The target is large ribosomal subunit protein bL27c.

Target sequence: MAHKKGSGSTKNGRDSTSKRLGIKKYGGHLVNPGNIIVRQRGSKFKPGFNVSQGKDYTIFSLVSGIVRFEGSCKKKMKISVYPI

Starting minibinder sequence: SAAELERERRWLKTVIRHLRQVLRSLLRRVANGESSARLRREIIAVIKSIRNRKAELAEVEAQ

Predicted complex (target, then binder):
Amino acid sequence: MAHKKGSGSTKNGRDSTSKRLGIKKYGGHLVNPGNIIVRQRGSKFKPGFNVSQGKDYTIFSLVSGIVRFEGSCKKKMKISVYPI
Amino acid sequence: SAAELERERRWLKTVIRHLRQVLRSLLRRVANGESSARLRREIIAVIKSIRNRKAELAEVEAQ
């Protein structure tokens, strides 16, 4: 298999998708208390109902329920969880 | 890396602290007379989540 210069497996921690930035749960997904919904560097998404945000801006659920991304195209989207 | 482990340790402690607050709030509802299958299931879910996060924290601390 051919190698490409300047790319590859130089950061072994990058193989773990659970620690990488990004959306971890999408709208309609079921979550439990403590589940991470999004890892972000800044407040791209804001916490809505039944979620909390850590110092590193990670948004996580406080309840069991369904994830919803809420908001208009003119404002930052909020992430809420609604109990089922 | 050591920096990544320390960040993960602090994050786990933060989540556990929040989940404990949630548990206390749910238990206050029981003490106030609320009784439902949904409330009971949610208490169980929070307890399980705290246990899982504490186990993860122990793994990180053993590194």
């Amino acid at each position: 298999m051919a190698h490409k210069k300047g790319s590859g497996s130089t950061k072994n921690g990058r193989d773990s998708t659970s620690k990488r930035l990004g959306i971890k749960k999408y709208g309609g997904h079921l979550v439990n208390p403590g589940n991470i919904i999004v890892r972000q560097r800044g407040s791209k998404f804001k916490p809505g109902f039944n979620v909390s945000q850590g110092k590193d801006y990670t948004i996580f659920s406080l309840v069991s329920g369904i994830v919803r991304f809420e908001g208009s195209c003119k404002k930052k989207m909020k992430i809420s969880v609604y109990p089922i | 890396s050591a920096a990544e482990l320390e960040r993960e340790r602090r994050w786990l402690k933060t989540v556990i602290r929040h989940l404990r607050q949630v548990l206390r709030s749910l238990l206050r509802r029981v003490a106030n007379g609320e009784s439902s299958a949904r409330l009971r299931r949610e208490i169980i879910a929070v307890i399980k989540s705290i246990r899982n996060r504490k186990a993860e924290l122990a793994e990180v601390e053993a590194q």

All structures and outcomes here come from computational predictions of the binding interface, not from measurements.

The first candidate combines L19Y in the binder's first helix with E42Y in its second. Predicted affinity is far lower than for the starting design. L19 originally rests against target P33 and G34, while E42 hydrogen-bonds to target S64. The candidate cannot be placed reliably on the target, perhaps because one or both tyrosines are too bulky.

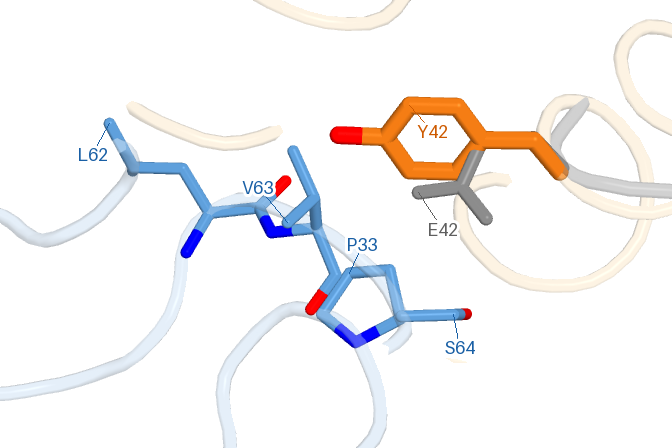
E42Y overlaid on the earlier pose near target P33, L62, V63 and S64, with the old side chain gray, the new one orange and target residues blue. Each close-up shows one of several predicted models, with close polar atoms joined by dashes; the discussion ignores those that don't recur across predictions.

Next, the starting design receives H18K in the first helix and S49G in the second. Predicted affinity increases, making this the best design so far, and both replacements carry forward. H18 hydrogen-bonds to target S52 and touches F60 and L62, whereas lysine keeps only F60. Glycine gives up serine's hydrogen bond to the backbone of target P33. Meanwhile, binder L19 gains target L62, and binder W11 loses target F60. The helices may settle more comfortably, but the contacts do not clearly explain the gain, and neither replacement can be credited alone.

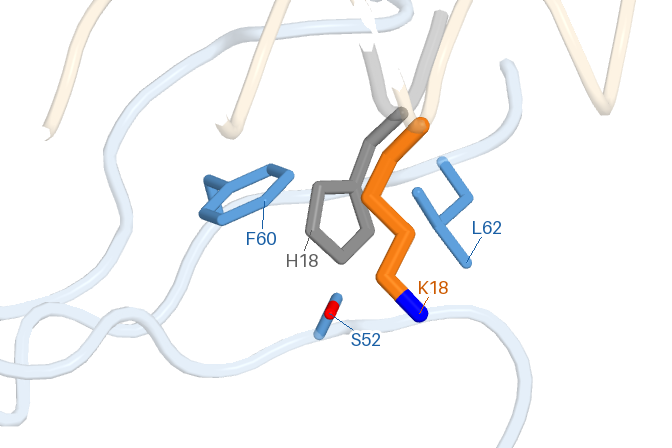
H18K beside target S52, F60 and L62.

With V15L in the first helix and E42L in the second, the modelled interaction gets much weaker than in the best design so far. V15 normally lies against target F60, and the candidate has no dependable placement. A larger side chain may crowd that ring, while leucine at 42 cannot reproduce glutamate's hydrogen bonds.

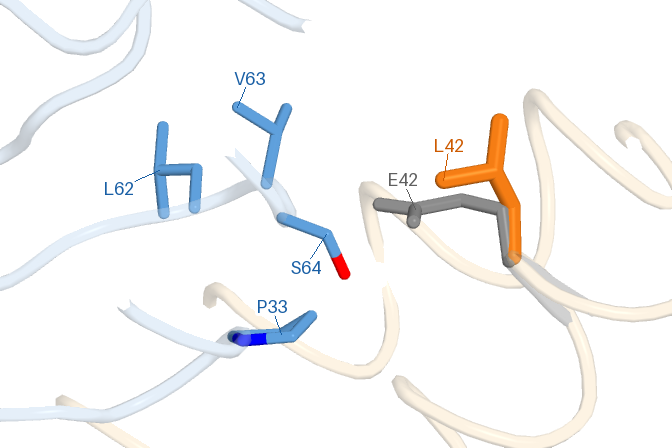
E42L on the earlier pose, with target P33, L62, V63 and S64.

E42H on its own lowers predicted affinity. Glutamate hydrogen-bonds to both the backbone and side chain of target S64; histidine instead bonds to the backbone of target L62 and touches V63. Binder W11 and K18 pick up contacts too, yet these do not compensate, suggesting that the pairing with S64 is worth more.

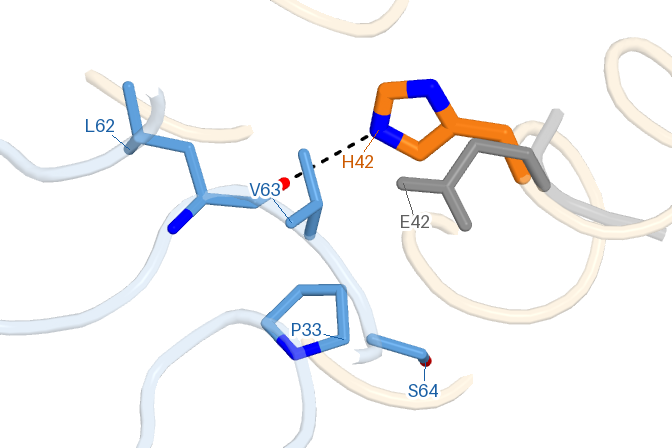
E42H among target P33, L62, V63 and S64.

Two first-helix replacements, E8K and L19S, come next. Predicted affinity decreases sharply, and no clear binding arrangement emerges. E8 forms a salt bridge with target K19, which a lysine would be expected to repel. Serine is probably too small and polar to cover target P33, G34 and L62 as leucine does. Either change could be responsible.

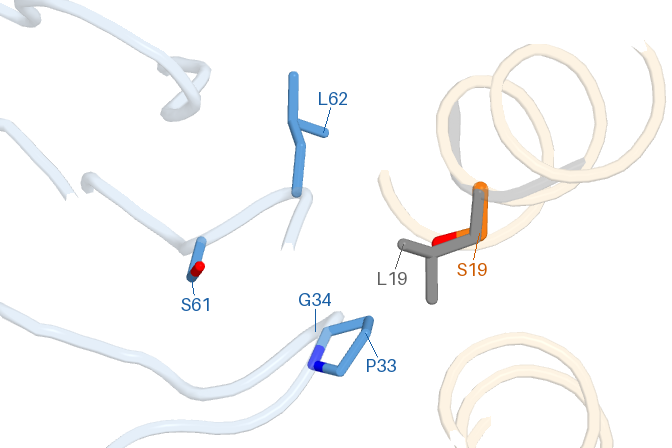
L19S superimposed on the earlier pose near target P33, G34, S61 and L62.

S1Y changes the loop residue at the binder's N-terminus, and predicted affinity is much lower. Neither serine nor tyrosine makes lasting contact with the target, so the contacts leave this result unexplained.

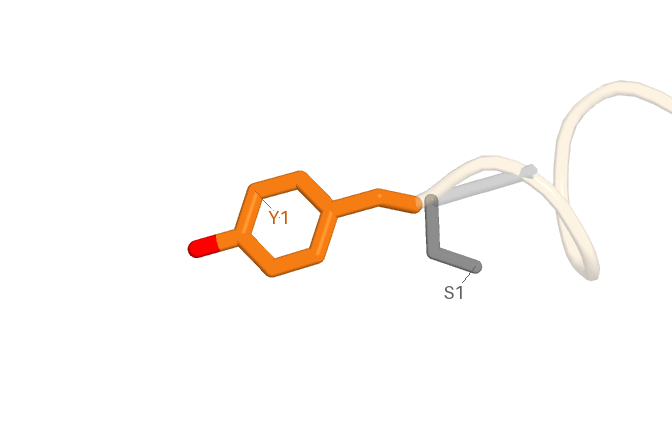
S1Y, with no target residue close enough to draw.

When E8Q and L19R enter the first helix together, the modelled interaction gets far weaker. The binder's position becomes uncertain. Glutamine lacks the charge for a salt bridge with target K19, and arginine brings a charge to the largely nonpolar patch around target P33 and L62. Both are plausible costs.

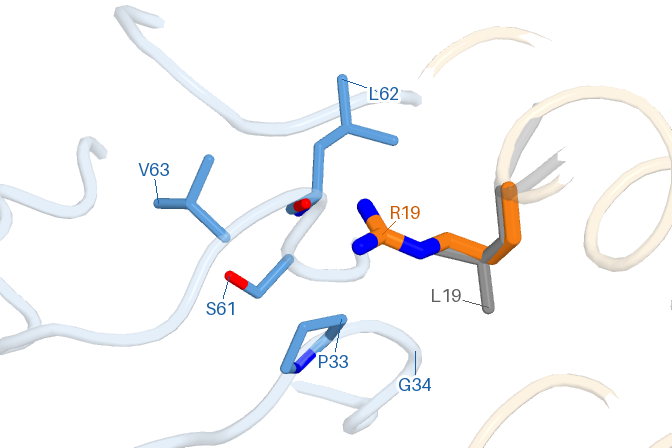
L19R on the earlier pose, beside target P33, G34, S61, L62 and V63.

The next candidate carries V46F in the second helix. Its predicted affinity decreases steeply. Valine sits against the ring of target P33, but with phenylalanine no convincing complex forms in the prediction. The space beside the proline probably suits a compact side chain better than a large aromatic one.

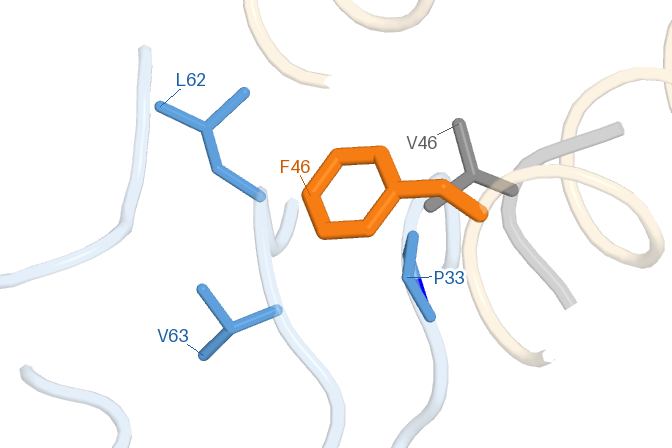
V46F near target P33, L62 and V63.

Pairing K13I with K18R, both in the first helix, gives a far lower predicted affinity. Position 13 has no consistent target contact before or after, and arginine at 18 keeps target F60 while adding L62. These contacts do not account for the loss, a reminder that touching more of the target need not improve a design.

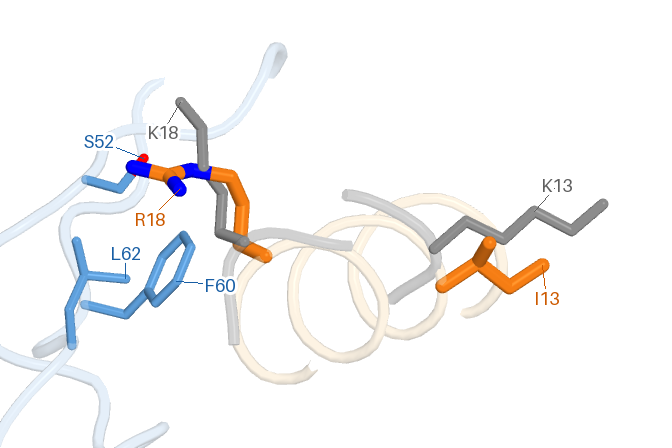
K18R and K13I, shown with target S52, F60 and L62.

A45S, in the second helix, leaves predicted affinity about the same. Serine preserves alanine's contact with target P33 and adds a hydrogen bond to target S64. That bond may only repay the cost of taking the hydroxyl out of water. The best design so far keeps alanine.

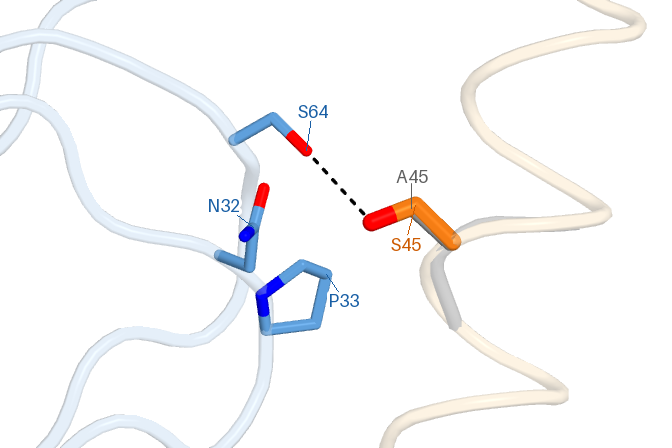
A45S next to target N32, P33 and S64.

L19M in the first helix is then combined with R53A in the second. The modelled interaction gets much weaker, with no well-defined docking position. Methionine is nonpolar but may fit target P33, G34 and L62 less snugly than branched leucine. Alanine cannot supply arginine's hydrogen bond to the backbone of target G34. The two effects cannot be separated here.

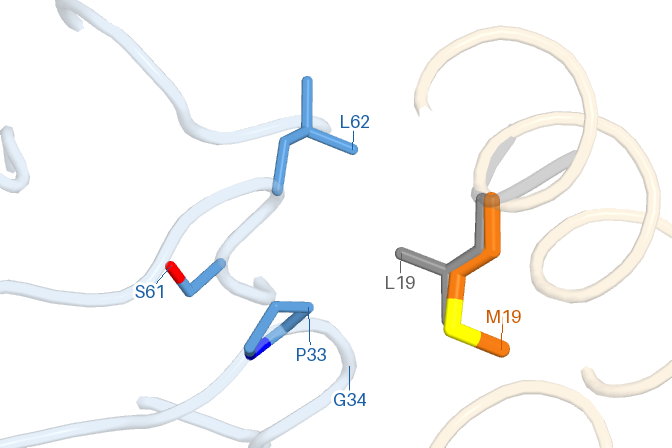
L19M laid over the earlier pose, with target P33, G34, S61 and L62.

For L19R alone, predicted affinity is far lower, and the binder again lacks a reliable placement. Because binder E8 is intact this time, the arginine is enough to cause a large loss. This supports the idea that the patch around target P33 and L62 prefers a hydrophobic partner to a long, charged one.

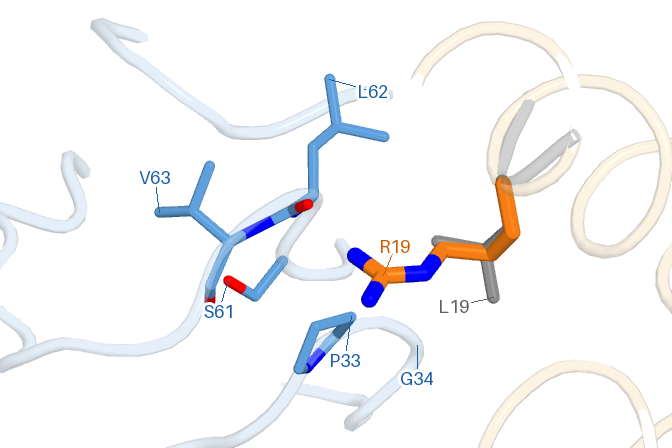
L19R overlaid on the earlier pose among target P33, G34, S61, L62 and V63.

R38I and G49Y both alter the second helix. Predicted affinity decreases greatly, and the binding geometry is unresolved. Isoleucine cannot make the hydrogen bond that R38 donates to the backbone of target I84. G49 only grazes target P33, but a tyrosine there may need more room than the interface allows.

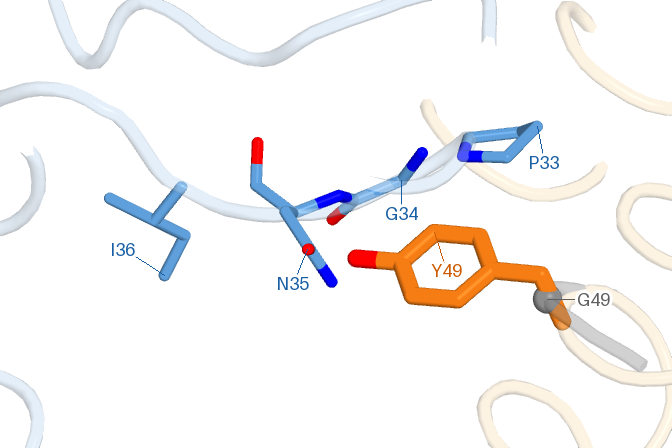
G49Y on the earlier pose near target P33, G34, N35 and I36.

With K18L in the first helix and E42P in the second, the modelled interaction gets far weaker. No trustworthy arrangement shows whether leucine keeps lysine's contact with target F60. Proline cannot make glutamate's hydrogen bonds to target S64 and tends to disrupt helices, so it is a likely contributor, though it is not tested alone.

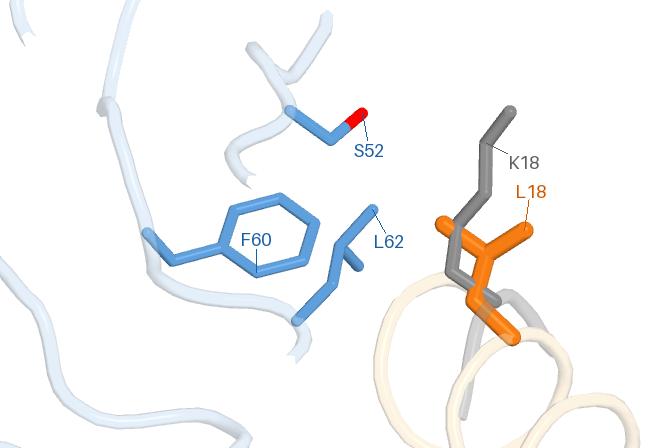
K18L alongside target S52, F60 and L62.

Another candidate places V46I and R53D in the second helix. Predicted affinity is much lower, and the binder's orientation is left in doubt. Isoleucine adds bulk where valine meets target P33. Aspartate is shorter than arginine, oppositely charged and unable to donate its hydrogen bond to the backbone of target G34. Either could disturb the fit.

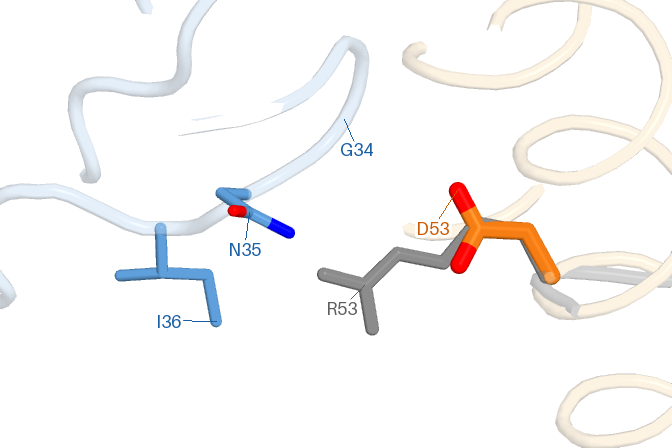
R53D superimposed on the earlier pose beside target G34, N35 and I36.

W11L puts a smaller hydrophobic residue in the first helix. Predicted affinity increases, and the replacement is kept. Tryptophan touches target I36 and T58, whereas leucine touches only T58. Binder T14 now reaches target F60, while binder R53 loses its hydrogen bond to target G34. Removing the bulky ring may let the helix sit better against the target's strands.

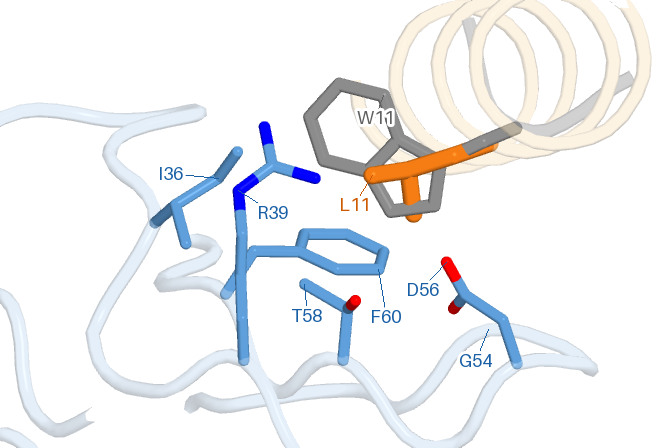
W11L with target I36, R39, G54, D56, T58 and F60.

The best design overall carries W11L, H18K and S49G. Its predicted affinity is far higher than the starting design's, and its interface is modelled with confidence.

Final sequence: SAAELERERRLLKTVIRKLRQVLRSLLRRVANGESSARLRREIIAVIKGIRNRKAELAEVEAQ

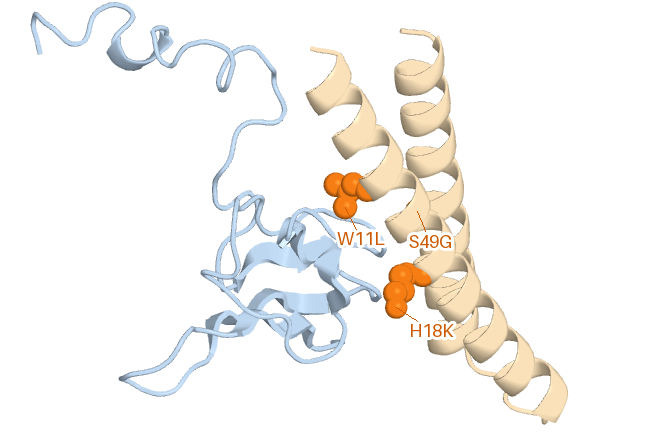
The whole final complex, with the target pale blue, the binder pale orange and side chains that differ from the start as orange spheres.

For this target, the predictions favor modestly sized side chains covering a mostly nonpolar surface. On the binder's first helix, L11 meets target T58, while T14, V15 and K18 gather around target F60. Binder L19 spans target P33, G34 and L62, with binder V22 also against L62; every candidate that replaces L19 fares much worse. On the second helix, compact A45 and V46 cover target P33. Serine is tolerated at 45, and glycine at 49 is favored in combination with lysine at 18.

Among polar contacts, the predictions favor glutamate at binder position 42, hydrogen-bonded to target S64. The final design also keeps an acidic E8, which there touches target K19 and forms a salt bridge with target R39, while binder R10 lies against target K55. The clearest things to avoid are arginine at binder position 19, a large ring at 46 and loss of the glutamate at 42. Changes away from the interface also call for checking, since even these can lower predicted affinity.